# Editing a nanobody against AsIV-cont00015-ORF1

The target is AsIV-cont00015-ORF1, from Apophua simplicipes ichnovirus: MYCVVDVLGFKQSGKEFVLKEFAMVTIDVKTVKHLEFVVKPPYPFNSLLKEYQYINSRLTRNVHGISWDSGTIPYEESKLYIRELLKKVHTIYVRGSEKRVWLRSLLNFSVQVVDLKKLECPSARELKKVSELHMCI

The starting nanobody, numbered sequentially along its chain, is: QVQLVESGGGLVQAGGSLRLSCAASGYTSSIDIIGWYRQAPGKERELVAGILIDFDVTYYADSVKGRFTISRDNAKNTVYLQMNSLKPEDTAVYYCAARLRSSLEKLYWGQGTQVTVSS

Computed backbone of the complex, before any changes:
Amino acid sequence: MYCVVDVLGFKQSGKEFVLKEFAMVTIDVKTVKHLEFVVKPPYPFNSLLKEYQYINSRLTRNVHGISWDSGTIPYEESKLYIRELLKKVHTIYVRGSEKRVWLRSLLNFSVQVVDLKKLECPSARELKKVSELHMCI
Amino acid sequence: QVQLVESGGGLVQAGGSLRLSCAASGYTSSIDIIGWYRQAPGKERELVAGILIDFDVTYYADSVKGRFTISRDNAKNTVYLQMNSLKPEDTAVYYCAARLRSSLEKLYWGQGTQVTVSS
Repeated sequence: MYCVVDVLGFKQSGKEFVLKEFAMVTIDVKTVKHLEFVVKPPYPFNSLLKEYQYINSRLTRNVHGISWDSGTIPYEESKLYIRELLKKVHTIYVRGSEKRVWLRSLLNFSVQVVDLKKLECPSARELKKVSELHMCI
Repeated sequence: QVQLVESGGGLVQAGGSLRLSCAASGYTSSIDIIGWYRQAPGKERELVAGILIDFDVTYYADSVKGRFTISRDNAKNTVYLQMNSLKPEDTAVYYCAARLRSSLEKLYWGQGTQVTVSS
């Protein structure tokens, strides 16, 4: 069983990632399942340093549209859900080295996490190679 | 619209057991996350146990692991919380909460059921 994971979120001091949205698609021989949830913030917005308040306001307004205060799953509990969801997955695909590093730091078990950027073909402009790129994932 | 009705609360002595039920109606096939929260007086509502339905993944808060068991009966659209070895600190209003696949940022809540554990 394979899965593709994407995450969105915010930044805090030291440019550390704060999870806001988790999405996954699992691919099994006969089934494709998806799950998406929005995570409650770990602390109030005004607890952030002012520079990160500005950065995160721009992320909401210009990048992903999700407010700091939104969410249904408590922050720490979301990490436990993600670990349980991914325990049985053979390989996890993400796009971007920062997402791969963050996901690896969250998981407390051995699993292959592959960065999709490292799999992209150099000449993706060719039509036939574009179809072969789709098979890379 | 989803409606959730809790039952099974009451007064019990420490060390006792209770079983809470949450009957769901309306759009029940669209529920993908369901669980139990509790709120003690003067405290924030906290997640106690939950189910990610499509993945059959359960969560338990550390304070209740080994004592509480969440389960569900799809035929009755009912979720249960079996609470064993109850302690006075488990005293709270217990709420059933559900999320629809279509509404990632909204929880639907029941009215709550009181659980009181006397020493």

All structures here, and all gains or losses in binding, are computed predictions that no measurement has confirmed.

1. What happens when V57->L lengthens a side chain in the binder's CDR2? The variant comes out behind the starting design in the prediction. V57 rests against the target's E84, whereas with leucine the binder cannot be placed reliably. The site may prefer a compact side chain, though there are no new contacts to test that idea. The starting design remains the template, the best design so far and the one on which edits are made.

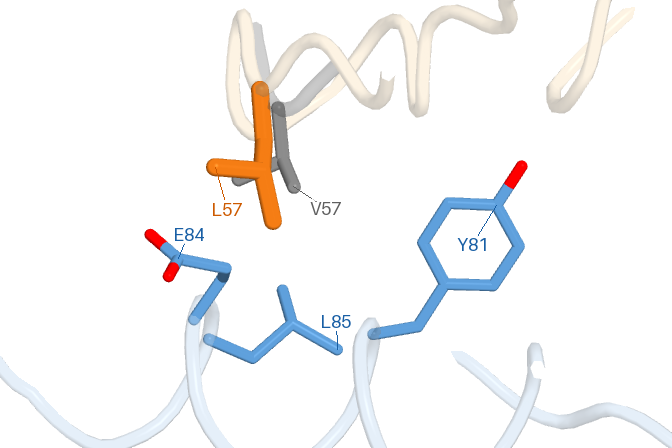
V57->L is shown with target Y81, E84 and L85, with the old side chain gray, the new one orange and target residues blue. The close-ups each come from a single predicted structure, whose polar contacts are dashed; the description keeps to bonds found in a majority of the models.

2. How does Y59->R, also in CDR2, fare? In the prediction it comes out behind the template. The binder's tyrosine lies along a target helix, touching E77, L80 and Y81. Arginine might seem a natural partner for that glutamate, yet no dependable binding arrangement emerges. Perhaps a charge sits poorly beside the leucine and the aromatic ring.

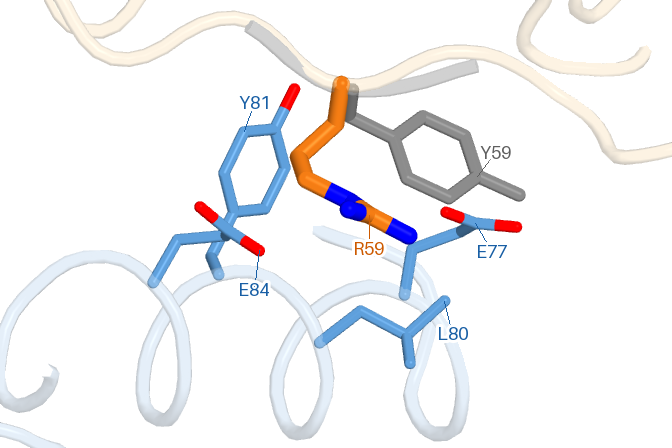
Y59->R is shown with target E77, L80, Y81 and E84.

3. What does reversing a charge in CDR3 with R99->E do? This variant comes out far behind in the prediction. The binder's R99 hydrogen-bonds to the backbone of target E36 and leans on target F37. Glutamate cannot donate such a bond and may be repelled by E36, which could explain why the modelled complex becomes uncertain.

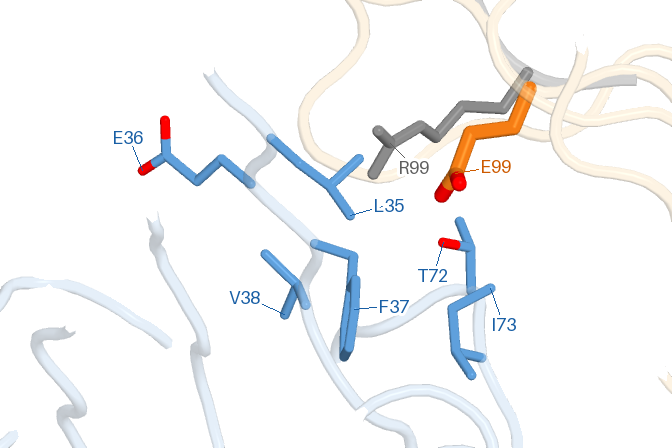
R99->E is laid onto the earlier design's pose, with target L35, E36, F37, V38, T72 and I73.

4. Suppose F55->N puts a small polar residue in CDR2: what follows? The prediction has it far behind the template. The binder's F55 nestles among target M24, K33, H34 and L35 on the strands and L85 on the helix. Asparagine probably cannot cover this largely nonpolar patch, and the variant has no trustworthy placement.

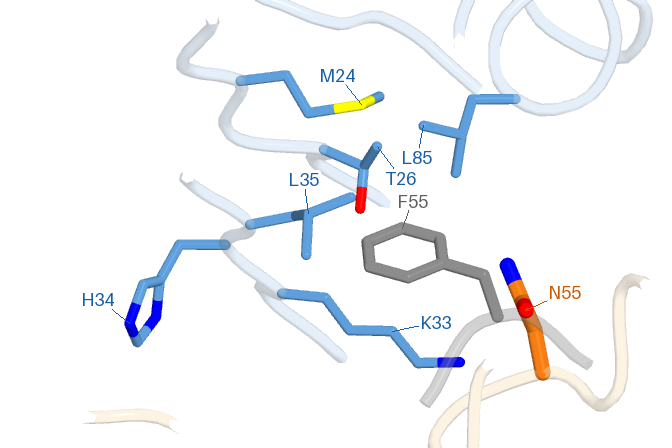
F55->N is laid onto the earlier design's pose, with target M24, T26, K33, H34, L35 and L85.

5. And what of Y59->P in CDR2? It comes out far ahead in the prediction. Proline keeps the tyrosine's contacts with target L80 and Y81 and trades E77 for E84, while the binder's I33 in CDR1 now reaches Y81 too. A compact, rigid, uncharged ring may let the helix settle more snugly against the binder. This variant becomes the template.

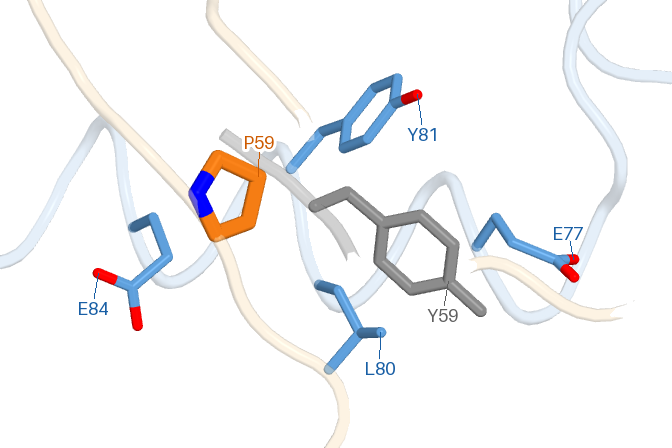
Y59->P is shown with target E77, L80, Y81 and E84.

6. What comes of combining F55->Y and P59->L in CDR2 with E105->K in CDR3? Together they come out far behind in the prediction. Y55 gains a hydrogen bond to target T26 but lets go of H34, L59 touches target E77 instead of E84, and K105 meets target V38. The binder's I33 and framework L47 both lose target Y81, and L47 loses a backbone hydrogen bond to E77. A looser fit on the helix is a plausible cause, but no single edit can be blamed.

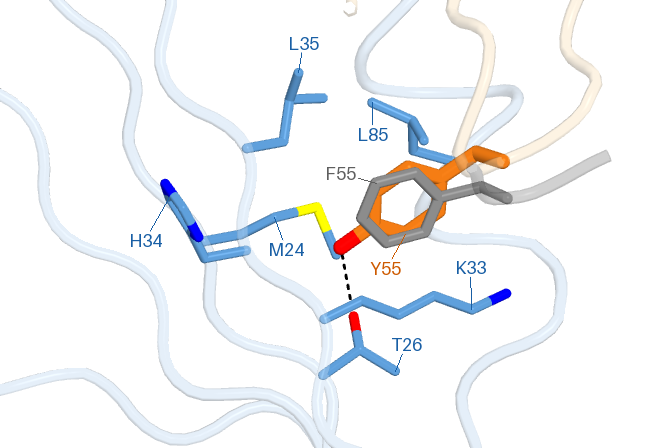
F55->Y is shown with target M24, T26, K33, H34, L35 and L85.

7. Where does L52->F, a larger side chain in CDR2, leave the design? It comes out behind the template in the prediction. Phenylalanine keeps leucine's contacts with target Y81 and L85 and adds L35 and F37, but the binder's I33 parts from Y81. In this template the ring may gain its contacts at a neighbor's expense.

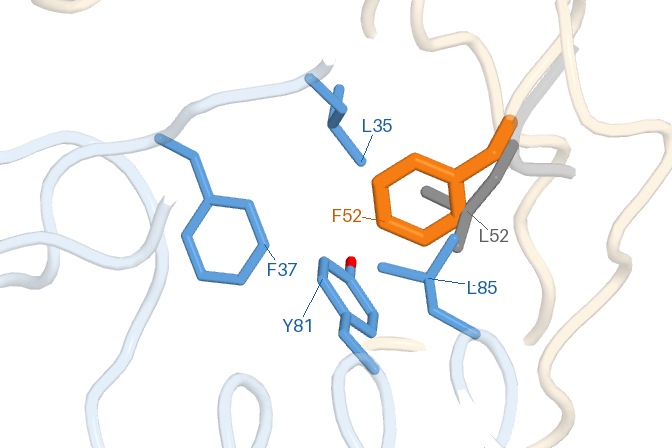
L52->F is shown with target L35, F37, Y81 and L85.

8. How does F55->N fare now that the template carries P59? The variant comes out behind in the prediction. Here the binder's F55 touches target M24, T26, K33, H34, L35 and L85, and asparagine retains only L85. Losing the hold on the strands is the likely cost.

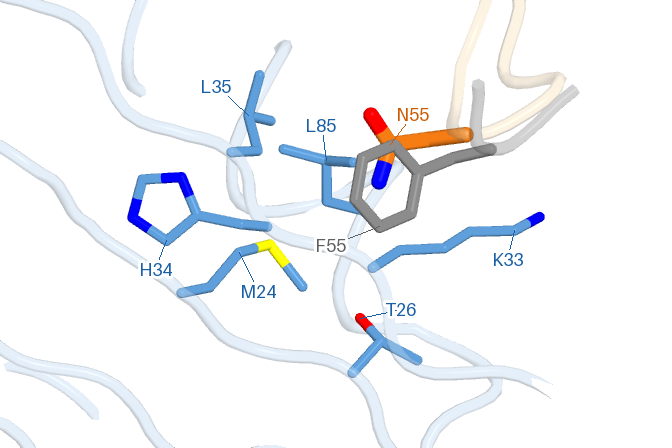
F55->N is shown with target M24, T26, K33, H34, L35 and L85.

9. What if F55->V in CDR2 joins E105->H and K106->W in CDR3? The prediction puts this combination far behind. Valine reaches only L35 and L85 of the target patch. H105 meets target V38, and W106 merely grazes target T72, as the lysine does. The binder's I33 also loses target Y81, and its P59 loses L80. Poorer coverage of both strands and helix may be responsible, though the edits' shares cannot be separated.

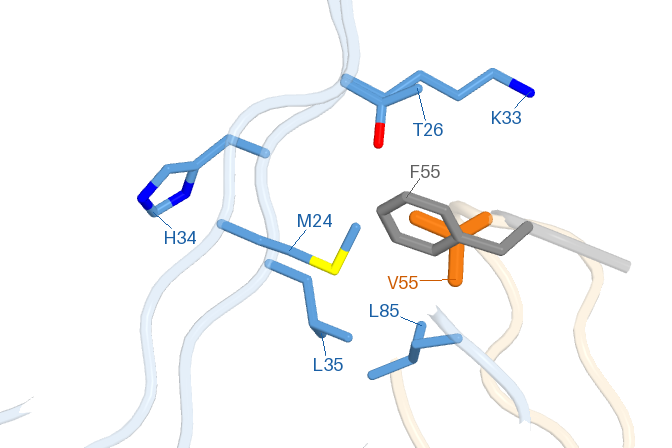
F55->V is shown with target M24, T26, K33, H34, L35 and L85.

10. What does F55->L do on its own? It comes out far behind the template in the prediction. Leucine holds on to target L35 and L85 but gives up M24, T26, K33 and H34. Since leucine is also hydrophobic, this isolated edit suggests that the patch needs the reach and flat face of the phenyl ring as well.

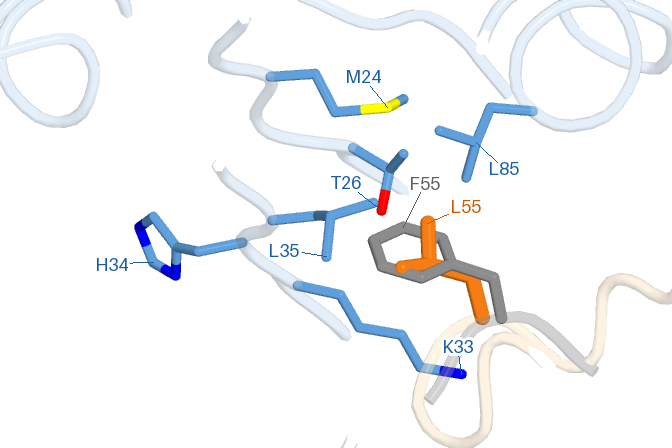
F55->L is shown with target M24, T26, K33, H34, L35 and L85.

11. How does the design respond to D32->M in CDR1? This variant comes out ahead in the prediction. Aspartate only brushes target L35, while methionine lies against it, and a flexible nonpolar chain probably suits that leucine better than a charge does. Elsewhere, the binder's framework Y37 gains a hydrogen bond to target E77 as L47 loses its own. The binder's R99 and L104 leave target E36, and R99 picks up target I73. The benefit may therefore include a wider resettling. M32 joins P59 in the template.

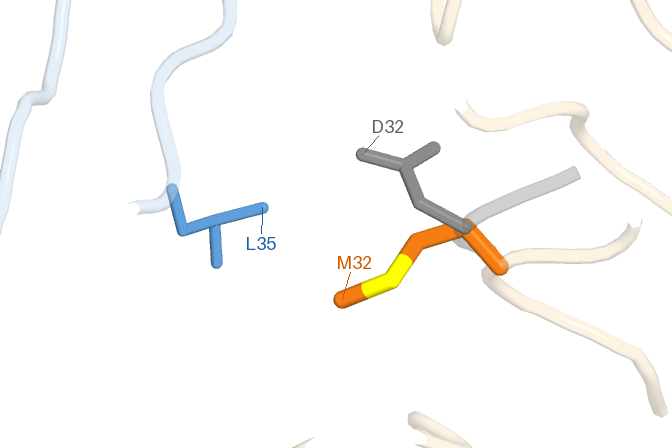
D32->M is shown with target L35.

12. What is the effect of I33->R, F55->L and R99->V, one edit in each CDR? In the prediction the variant comes out far behind. In the template, I33 touches target Y81, F55 covers target T26, K33, L35 and L85, and R99 rests on target I73. After the edits, no reliable complex is found. F55->L is costly alone in an earlier template and may contribute, but the other edits could as well.

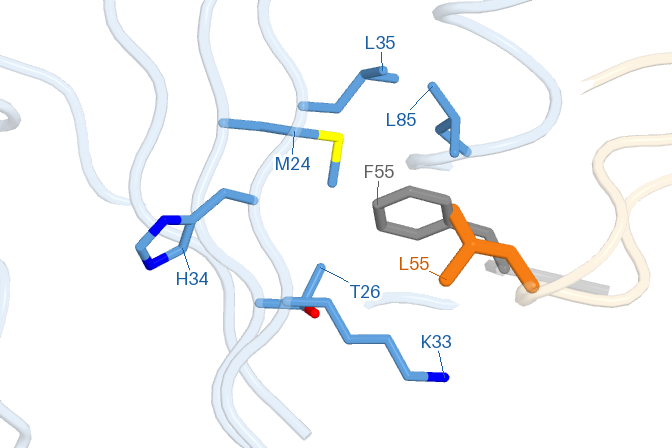
F55->L is laid onto the earlier design's pose, with target M24, T26, K33, H34, L35 and L85.

13. What about T28->I in CDR1, L52->F in CDR2 and E105->D in CDR3? The trio comes out ahead in the prediction. Binder position 28 has no lasting contact with the target before or after. F52 adds target L35 to Y81 and L85, and D105 keeps a hydrogen bond to target T72 while shedding glutamate's other contacts there. Unlike in variant 7, the binder's I33 stays on Y81, so the ring may fit better in these surroundings, but the contacts do not show which edit helps. All three pass into the template.

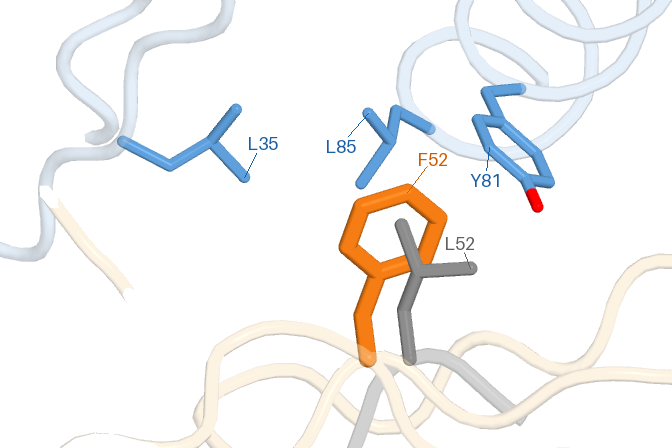
L52->F is shown with target L35, Y81 and L85.

14. What happens with P59->K in CDR2? The variant comes out far behind the template in the prediction. Proline sits against target L80, Y81 and E84, whereas lysine forms a salt bridge with target D28 in a different binding arrangement. That new charge pair apparently does not make up for leaving the site on the helix.

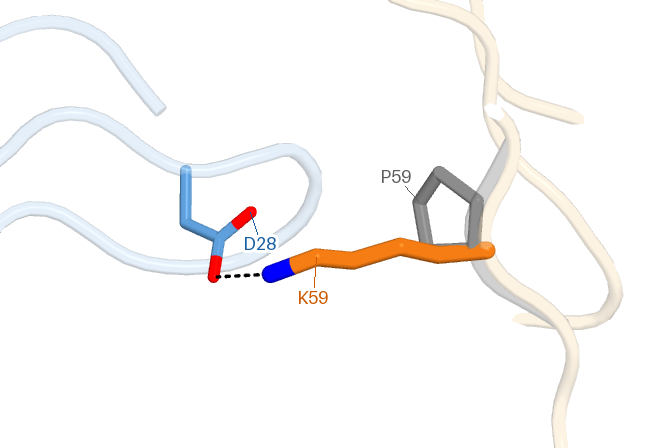
P59->K is shown with target D28, with the old binder laid onto the new pose.

15. How do M32->K, P59->Y and R99->K, spread across the CDRs, work out together? They come out far behind in the prediction. K32 exchanges methionine's current partner, target F37, for L35 and a hydrogen bond to the backbone of H34. Y59 keeps proline's partners and adds a hydrogen bond to target Y81, while K99 matches arginine at target T72 and I73. However, the binder's I33 and L47 lose Y81, and its D105 loses the bond to T72. These losses may outweigh the new bonds, though no edit is isolated.

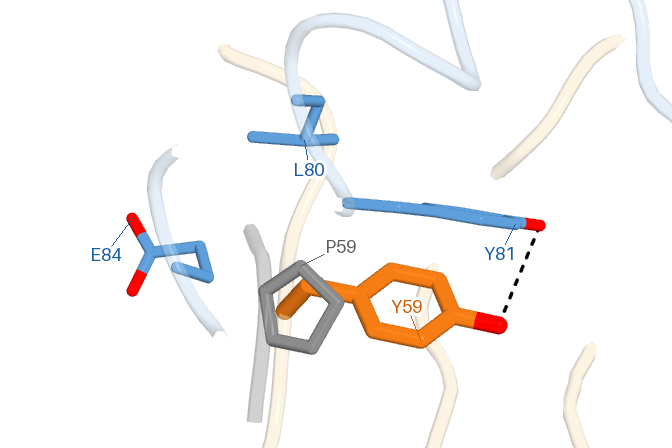
P59->Y is shown with target L80, Y81 and E84.

16. What does D54->Y in CDR2 bring? The prediction leaves it far behind the template. Either residue hydrogen-bonds through its backbone to target K33. Farther away, the binder's L104 gains target F37 and its D105 loses the bond to target T72. These contacts do not readily explain so large a drop. Aspartate often stabilizes turns, so it might help shape the loop.

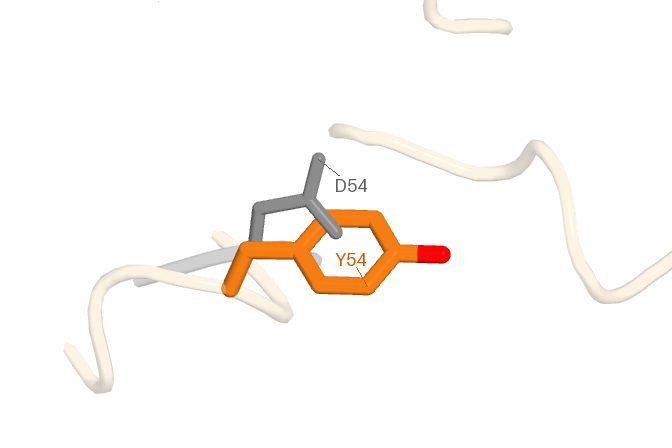
D54->Y is shown with no target residue near enough to be drawn.

17. Where does P59->E in CDR2 land? It comes out far behind in the prediction. Proline's seat on target L80, Y81 and E84 gives way to a complex too uncertain to interpret. Repulsion from target E77 and E84 is possible, but arginine and lysine also fall behind at this position, which suggests that long charged side chains of either sign fit poorly.

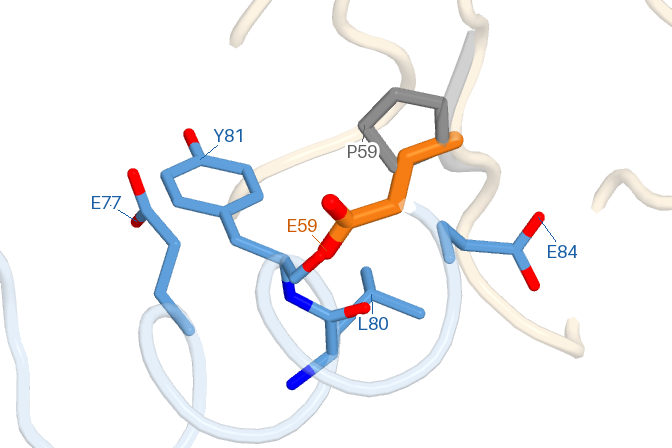
P59->E is laid onto the earlier design's pose, with target E77, L80, Y81 and E84.

The best design overall is variant 13, which carries T28->I, D32->M, L52->F, Y59->P and E105->D. It comes out far ahead of the starting design in the prediction, and its interface is modelled with confidence.

Its sequence is: QVQLVESGGGLVQAGGSLRLSCAASGYISSIMIIGWYRQAPGKERELVAGIFIDFDVTPYADSVKGRFTISRDNAKNTVYLQMNSLKPEDTAVYYCAARLRSSLDKLYWGQGTQVTVSS

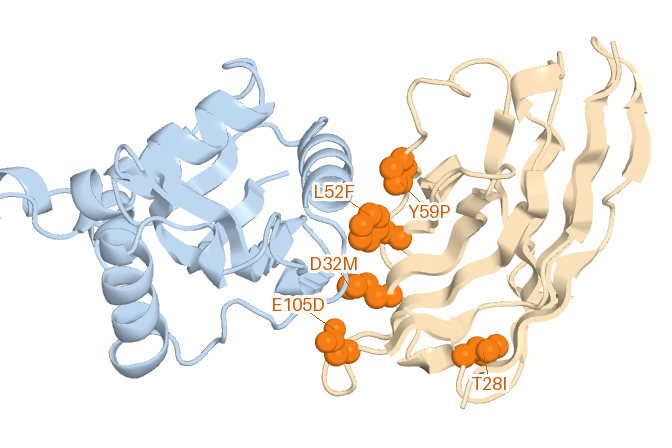
The whole final complex is shown with the target pale blue, the binder pale orange and the side chains that differ from the start as orange spheres.

So what does this target want from a binder? Along the target helix from E77 to L85, the predictions favor a close, mostly nonpolar fit. Proline at binder position 59 gives the clearest gain, and valine is preferred to leucine at 57. The binder's I33 and L47 rest on target Y81, and its Y37 hydrogen-bonds to target E77. Between the helix and the strands, the predictions favor phenylalanine at binder position 55. They also prefer methionine to aspartate at 32, near target L35 and F37. Phenylalanine at 52 belongs to the best design, but falls behind when introduced alone in an earlier template.

On the binder's polar side, the favored design keeps D54, whose backbone bonds to target K33, and has R99 and D105 hydrogen-bonding to target T72. The predictions argue against long charged residues at binder position 59, smaller side chains at 55, glutamate at 99 and tyrosine at 54. They also caution against adding contacts at the expense of the helix, since every variant seen to pull the binder's I33 off target Y81 comes out behind.